The binder covered a patch of a Planctomycetaceae acylphosphatase formed by a helix, a neighbouring strand and the short loop between them. This surface combined exposed hydrophobic side chains with acidic residues and accessible backbone groups.

Target sequence: MCAGSQQPDSSAEAVCLRAIFQGRVQGVGFRYRTSKLASQYPIAGYVKNLSDGTVELVAQAGSKSILDQFFDDMMLMFATNVTDVSIQKSSPDPSCSQFEIKR

Starting binder sequence: SKEEEDRRIYEEVRDIAAEMAIILEEILKLGGADEKIVKELKAELKKVLRQAYFPSPTPPIPPKELLKKAKKLRKKLKKLLKEVEKKNQ

A model of the two together, with the target as the first chain:
Amino acid sequence: MCAGSQQPDSSAEAVCLRAIFQGRVQGVGFRYRTSKLASQYPIAGYVKNLSDGTVELVAQAGSKSILDQFFDDMMLMFATNVTDVSIQKSSPDPSCSQFEIKR
Amino acid sequence: SKEEEDRRIYEEVRDIAAEMAIILEEILKLGGADEKIVKELKAELKKVLRQAYFPSPTPPIPPKELLKKAKKLRKKLKKLLKEVEKKNQ
């Protein structure tokens, strides 16, 4: 299966971020729209609804600049839905090569 | 406390920024705005959103200054929307 997704740069500068989004973020197309936006960037990771009503996003890329641009676009897209975001550095997973929606 | 005051300021900035995102989306839907101006205002809004939603211990500008910038930007976006609405009836 030849997915059209871009592979993240596997250089020593790889970065991974884990974000938790709060607000009107479940049942509003958040995961789908995030996945569509992610397809425009060379990022891997996942977006997942959590049982407490929040959304978890894990995104990794070959540079912090790529992730910053992605998150800027995320916030512009979802400013009316998101009331708060917590974000933390996470360890890059070299085996993670695509962006997916998790259930 | 200083921390509590900053938190309240950021809450207000986030409310203003959400309103601005709605205004910008409407400007883009209507079309006809000067693309250079739209690009500049969009970039300003992204910076406001970044600091308000991802605050750091050493923010690029003081929270009160960010609030002032957000209010000025909202005024610019409302003016541009009115201009675009006039053109598109």
């Amino acid at each position: 299966m030849c997915a059209g997704s871009q592979q993240p740069d596997s250089s020593a500068e790889a970065v991974c971020l884990r974000a938790i989004f709060q607000g009107r973020v479940q049942g509003v197309g958040f995961r789908y729209r995030t996945s569509k936006l992610a397809s425009q960037y060379p990022i891997a990771g996942y977006v997942k609804n959590l049982s407490d009503g929040t959304v978890e996003l894990v995104a990794q890329a070959g540079s912090k600049s790529i992730l910053d641009q992605f998150f800027d676009d995320m916030m512009l897209m979802f400013a009316t839905n998101v009331t708060d975001v917590s974000i933390q550095k996470s360890s890059p997973d070299p085996s993670c090569s695509q962006f997916e929606i998790k259930r | 406390s200083k921390e509590e005051e900053d938190r309240r300021i950021y809450e207000e900035v986030r409310d203003i920024a959400a309103e601005m995102a709605i205004i910008l989306e409407e400007i883009l839907k209507l079309g006809g705005a000067d693309e250079k101006i739209v690009k500049e205002l969009k970039a300003e809004l992204k910076k406001v959103l970044r600091q308000a939603y991802f605050p750091s211990p050493t923010p690029p500008i003081p929270p009160k200054e960010l609030l002032k910038k957000a209010k000025k930007l909202r005024k610019k976006l409302k003016k541009l929307l009115k201009e675009v609405e006039k053109k598109n009836q």

The starting design was an 89-residue minibinder. Its first helix lay against target Leu76, Ala79 and Thr80 and reached the strand at Thr83. Its second helix ran over target Asp72, Asp73, Met75, Leu76 and Val82, and the following loop extended to target Val85 and Ile87. Binding was never measured, and every structure and outcome here is a computed prediction. Each round mutated the best design so far, called the parent.

## Round 1: Leu24

The binder bearing leucine 24 to proline was predicted to underperform the parent by a wide margin. Leu24, in the first helix, had rested against target Leu76. Proline made no lasting contact, and binder Ile22 also lost its hold on target Thr80. Because proline lacks the amide hydrogen that a helix relies on, it probably distorted this segment as well as removing a hydrophobic contact.

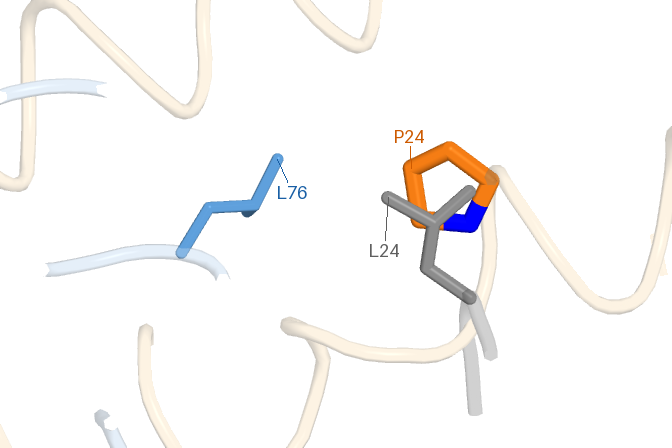
Leucine 24 to proline is shown with the old side chain in gray, the new one in orange and target Leu76 in blue. The close-ups each come from a single predicted structure, whose polar contacts are dashed; the description keeps to bonds found in a majority of the models.

## Round 2: Leu49

Leucine 49 to arginine appeared highly detrimental to predicted binding. In the parent, this second-helix leucine sat against target Met75 and Leu76, whereas the mutant could not be placed reliably on the target. A long, charged side chain was probably a poor match for these nonpolar neighbours.

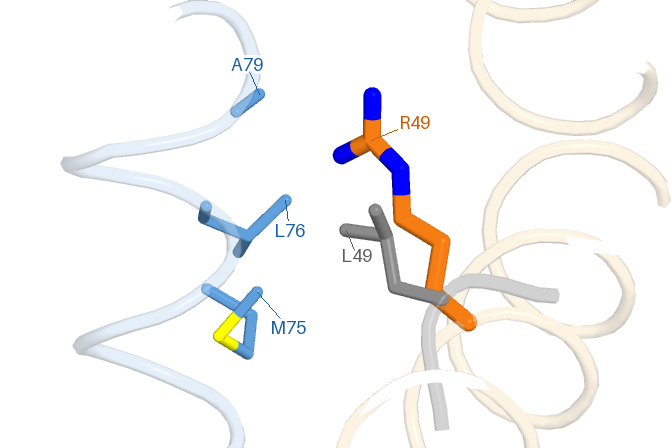
Leucine 49 to arginine is shown with target Met75, Leu76 and Ala79.

## Round 3: Leu49 and Phe54

This round examined leucine 49 to valine with phenylalanine 54 to leucine, and the prediction was much weaker binding. Phe54, in the loop after the second helix, had spanned target Met75, Val85 and Ile87, adjoining the patch covered by binder Leu49. The mutant had no dependable binding pose. Both replacements were hydrophobic but smaller and may have left the interface underfilled, although their effects could not be separated.

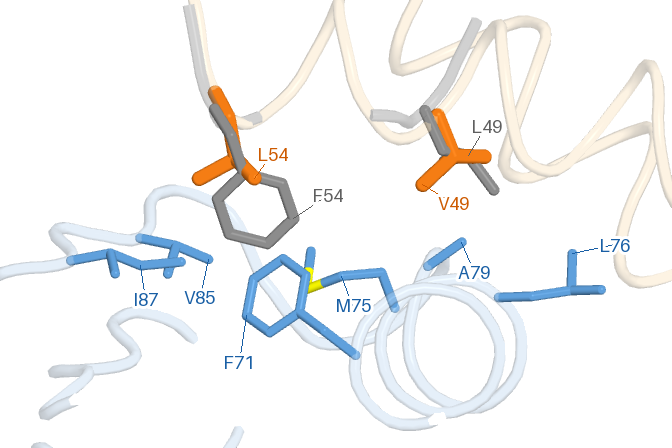
Leucine 49 to valine and phenylalanine 54 to leucine are shown with target Phe71, Met75, Leu76, Ala79, Val85 and Ile87.

## Round 4: Leu49

The binder bearing leucine 49 to alanine fell far short of the parent in the prediction, and its position on the target became uncertain. Alanine suits helices and carries no charge, so the likeliest cause was the loss of the nonpolar bulk that had reached target Met75 and Leu76.

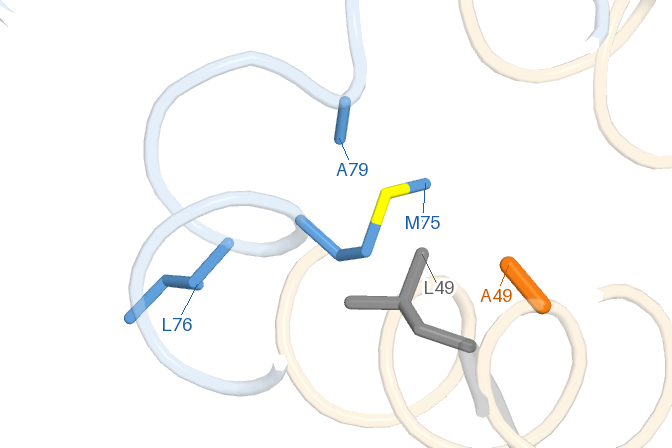
Leucine 49 to alanine is shown with target Met75, Leu76 and Ala79.

## Round 5: Arg14 and Ile22

Arginine 14 to histidine with isoleucine 22 to arginine appeared inconsequential for predicted binding, and the parent was retained. In the first helix, Arg14 had hydrogen-bonded to the backbone of target Thr83, a residue that histidine only grazed. Arg22 leaned on target Thr80 as isoleucine had, while binder Tyr53 lost its hydrogen bond to the backbone of target Ala79. Either both mutations mattered little or one offset the other.

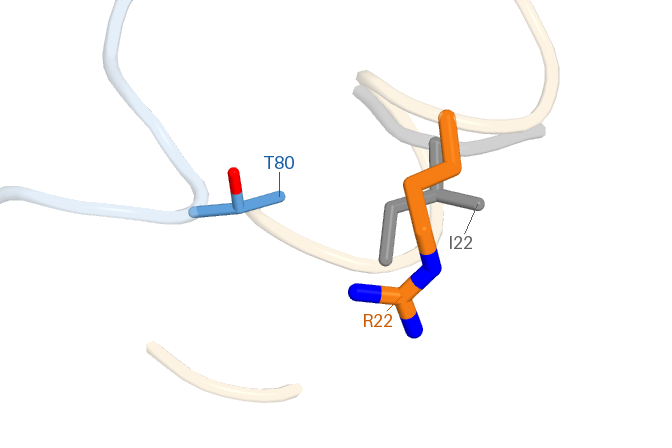
Isoleucine 22 to arginine is shown with target Thr80.

## Round 6: Arg50

Arginine 50 to lysine was examined next and was predicted to reduce binding sharply. Arg50, in the second helix, had formed a salt bridge with target Asp72, and no reliable complex emerged with lysine. Since the positive charge was preserved, the site may depend on the longer reach of arginine or on the hydrogen-bonding geometry of its guanidinium group.

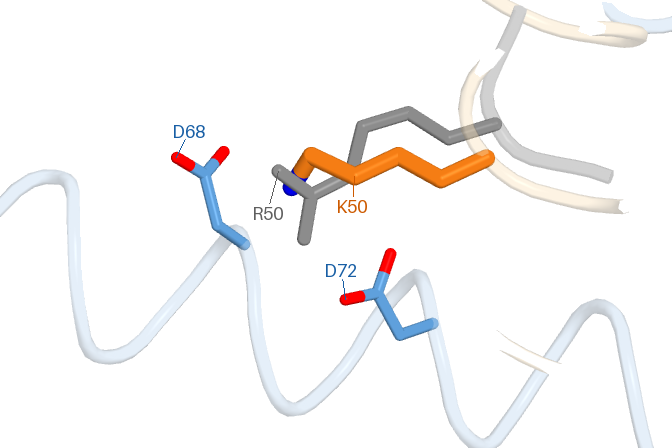
Arginine 50 to lysine is shown with target Asp68 and Asp72.

## Round 7: Arg14 and Leu49

The binder bearing arginine 14 to threonine and leucine 49 to phenylalanine was predicted to perform far worse than the parent. Its pose was too uncertain for contacts to be assigned. Threonine may have been too short to reach the backbone of target Thr83, and a rigid ring may have fitted poorly against target Met75 and Leu76, but neither mutation was tested alone.

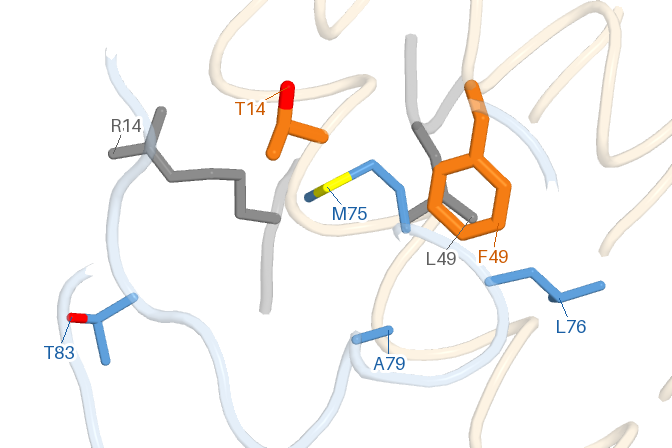
Arginine 14 to threonine and leucine 49 to phenylalanine are shown with target Met75, Leu76, Ala79 and Thr83.

## Round 8: Arg14

Arginine 14 to methionine appeared detrimental to modelled binding. Methionine, whose side chain cannot donate a hydrogen bond, merely brushed target Thr83. Binder Tyr53 took over the contact with target Val85 from binder Phe54 and lost its bond to the backbone of target Ala79. The result suggested that length alone was insufficient at position 14 and that a polar or charged tip helped.

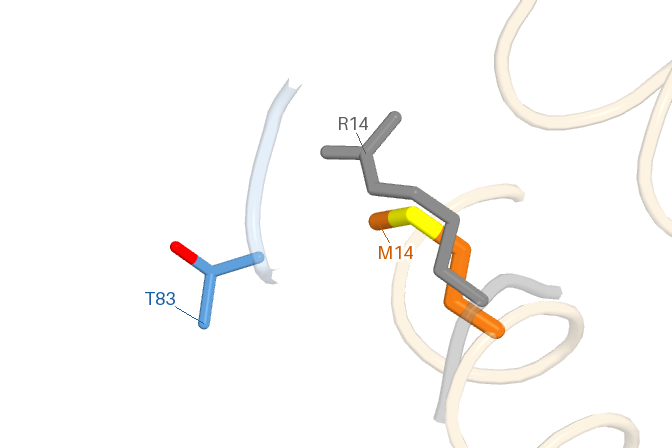
Arginine 14 to methionine is shown with target Thr83.

## Round 9: Tyr53

This round examined tyrosine 53 to phenylalanine, and the prediction was stronger binding. Tyr53, in the second helix, had lain against target Met75 and Val82 and hydrogen-bonded to the backbone of target Ala79 and Val82. Phenylalanine kept the nonpolar contacts without those bonds. Burying a hydroxyl requires stripping it of water, a cost that the bonds may not have repaid. The mutant became the parent.

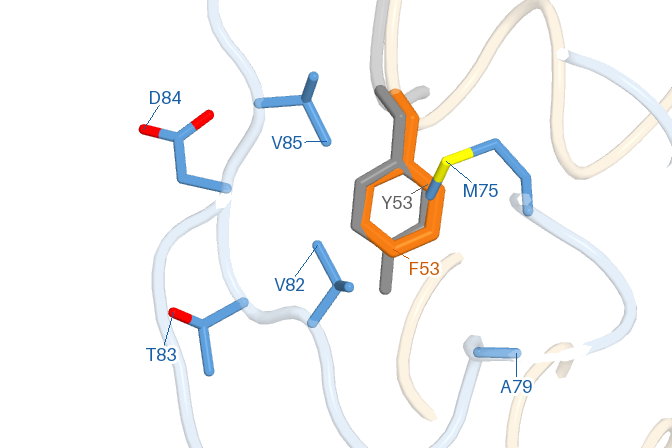
Tyrosine 53 to phenylalanine is shown with target Met75, Ala79, Val82, Thr83, Asp84 and Val85.

## Round 10: Ile37 and Pro57

The binder bearing isoleucine 37 to lysine and proline 57 to glutamate was predicted to outperform the parent. Neither position 37, in the second helix, nor position 57, in the following loop, touched the target consistently before or after mutation. The contacts therefore did not explain the gain, and neither mutation could be credited individually. Both were carried forward.

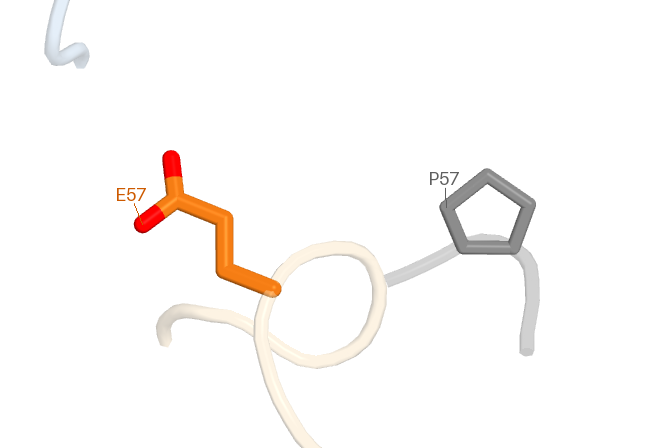
Proline 57 to glutamate is shown with the old binder superimposed on the new pose.

## Round 11: Lys42

Lysine 42 to leucine appeared strongly detrimental to predicted binding. Both side chains reached target Leu76 from the second helix, but in the mutant binder Leu24 no longer did. The branched leucine may have crowded a site that the slender, flexible lysine could share. Added hydrophobicity beside a hydrophobic target residue was thus no guarantee of a better design.

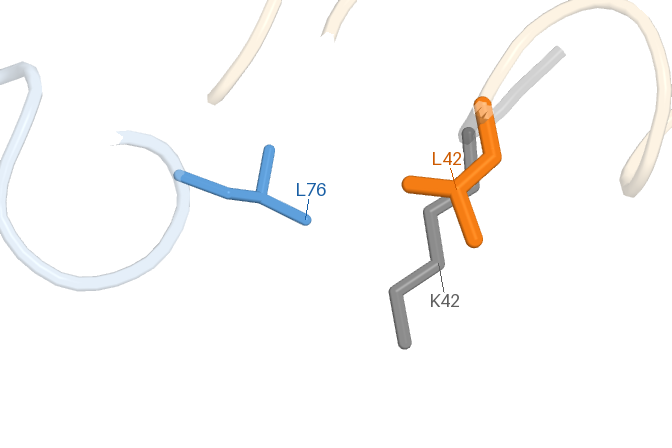
Lysine 42 to leucine is shown with target Leu76.

## Round 12: Arg14

Arginine 14 to lysine was examined next and was predicted to enhance binding. Lysine preserved the hydrogen bond to the backbone of target Thr83 and added a salt bridge with target Asp84. Its compact charged tip apparently served both partners better than the broad tip of arginine. Lys14 joined Lys37, Phe53 and Glu57 in the parent.

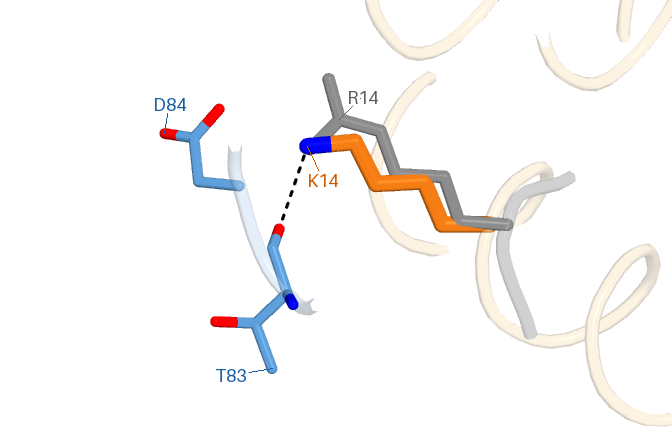
Arginine 14 to lysine is shown with target Thr83 and Asp84.

## Round 13: Ala21

The binder bearing alanine 21 to isoleucine greatly underperformed the parent in the prediction. Ala21, in the first helix, had only skimmed target Leu76 and Ala79, whereas isoleucine pressed against both and against target Thr80. However, binder Ile22 lost target Thr80, and binder Phe53 exchanged target Thr83 and Asp84 for Ala79. The added bulk probably displaced its neighbours from a closer fit.

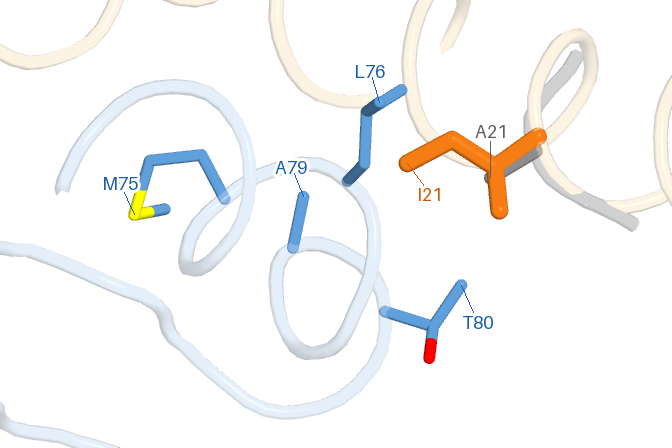
Alanine 21 to isoleucine is shown with target Met75, Leu76, Ala79 and Thr80.

## Round 14: Leu24

Leucine 24 to glutamate appeared severely detrimental to computed binding. The contact with target Leu76 disappeared, as did those of binder Leu49 with target Met75 and binder Phe53 with target Thr83. Glutamate, unlike proline, is readily accepted in helices, so the two results together pointed to a need for a nonpolar side chain here.

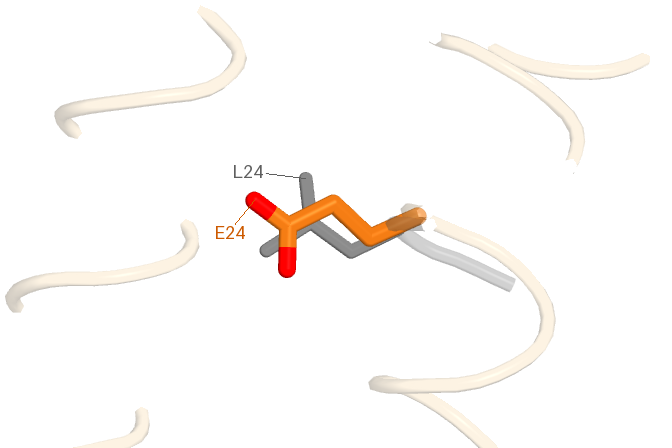
Leucine 24 to glutamate is shown with the old binder overlaid on the new pose.

## Round 15: Leu49

This round examined leucine 49 to methionine, and the prediction was weaker binding. Methionine still met target Met75 and Leu76 and also reached Ala79, while binder Lys46 lost contact with target Leu76. The setback was smaller than with arginine or alanine, consistent with methionine supplying similar nonpolar volume but lacking the branched, less flexible shape of leucine.

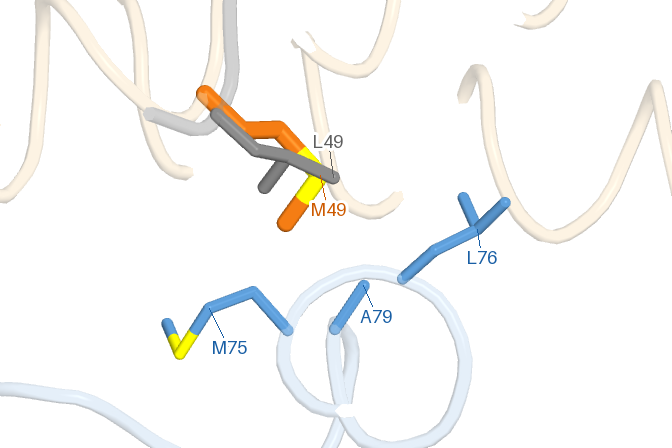
Leucine 49 to methionine is shown with target Met75, Leu76 and Ala79.

## Round 16: Leu49 and Ser56

The binder bearing leucine 49 to methionine and serine 56 to lysine was predicted to underperform the parent. Met49 again lay against target Met75, Leu76 and Ala79, and loop position 56 had no persistent target contact as either serine or lysine. The outcome resembled that of methionine alone, giving no sign that the lysine compensated.

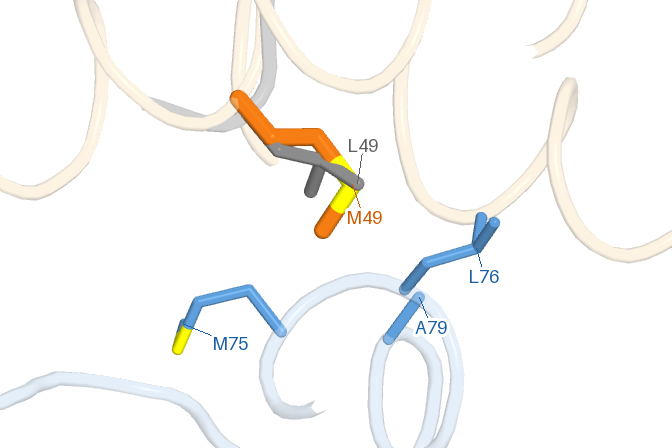
Leucine 49 to methionine is shown beside target Met75, Leu76 and Ala79.

## Round 17: Lys46 and Leu49

Lysine 46 to glutamine with leucine 49 to tryptophan appeared highly detrimental to predicted binding. In the second helix, Gln46 stayed against target Asp72 but lost Leu76, and a hydrogen bond replaced the salt bridge to target Asp73. Trp49 kept target Met75 but traded Leu76 for Phe71.

Elsewhere, binder Lys42 and Arg50 gained salt bridges to target Asp73 and Asp68, respectively. Binder Phe54 exchanged target Met75 for Phe71, and binder Lys14 lost its bond to the backbone of target Thr83. This pattern suggested a shift along the target helix that the new contacts did not repay, although it could not be assigned to either mutation.

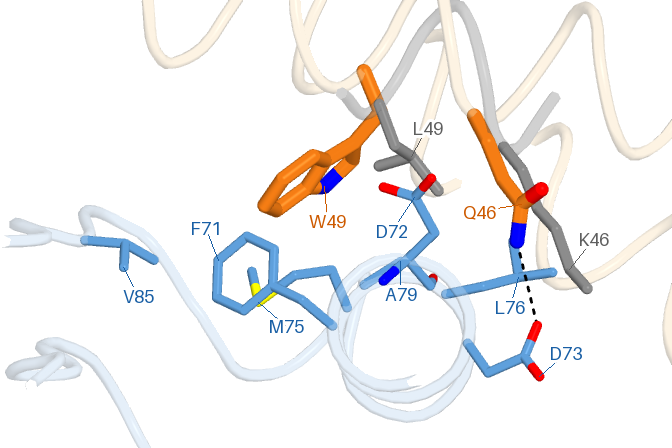
Lysine 46 to glutamine and leucine 49 to tryptophan are shown with target Phe71, Asp72, Asp73, Met75, Leu76, Ala79 and Val85.

## The best design and the target's preferences

The best design came from round 12 and was predicted to bind far better than the starting binder. It carried arginine 14 to lysine, isoleucine 37 to lysine, tyrosine 53 to phenylalanine and proline 57 to glutamate.

Final binder sequence: SKEEEDRRIYEEVKDIAAEMAIILEEILKLGGADEKKVKELKAELKKVLRQAFFPSETPPIPPKELLKKAKKLRKKLKKLLKEVEKKNQ

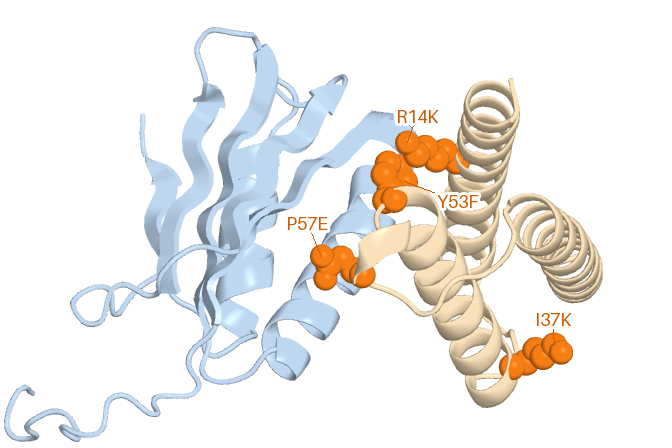
The final complex is shown with the target in pale blue, the binder in pale orange and the side chains that differ from the start as orange spheres.

The predictions favored a closely fitted hydrophobic centre over target Met75 and Leu76. Leucine at binder position 49 outdid every variant tried, and binder Leu24, Lys42 and Leu45 also covered target Leu76. Toward the target strand, phenylalanine was preferred to tyrosine at position 53, while binder Phe54 linked target Met75 with Val85 and Ile87. Binder Ala18 and Ile22 covered target Thr80.

Around this centre, the predictions favored particular basic residues facing the target's acids: binder Lys14 at Asp84 and the Thr83 backbone, and binder Arg50 at Asp72. Binder Lys46 paired with target Asp73 but was never mutated alone. Binder Lys37 and Glu57 were favored as a pair, without steady contact with the target.

The predictions argued against proline or glutamate at position 24, added bulk at 21, leucine at 42, methionine at 14 and any change of size or shape at 49. They also argued against treating lysine and arginine as interchangeable, or accepting new contacts at the expense of those that neighbouring residues already made.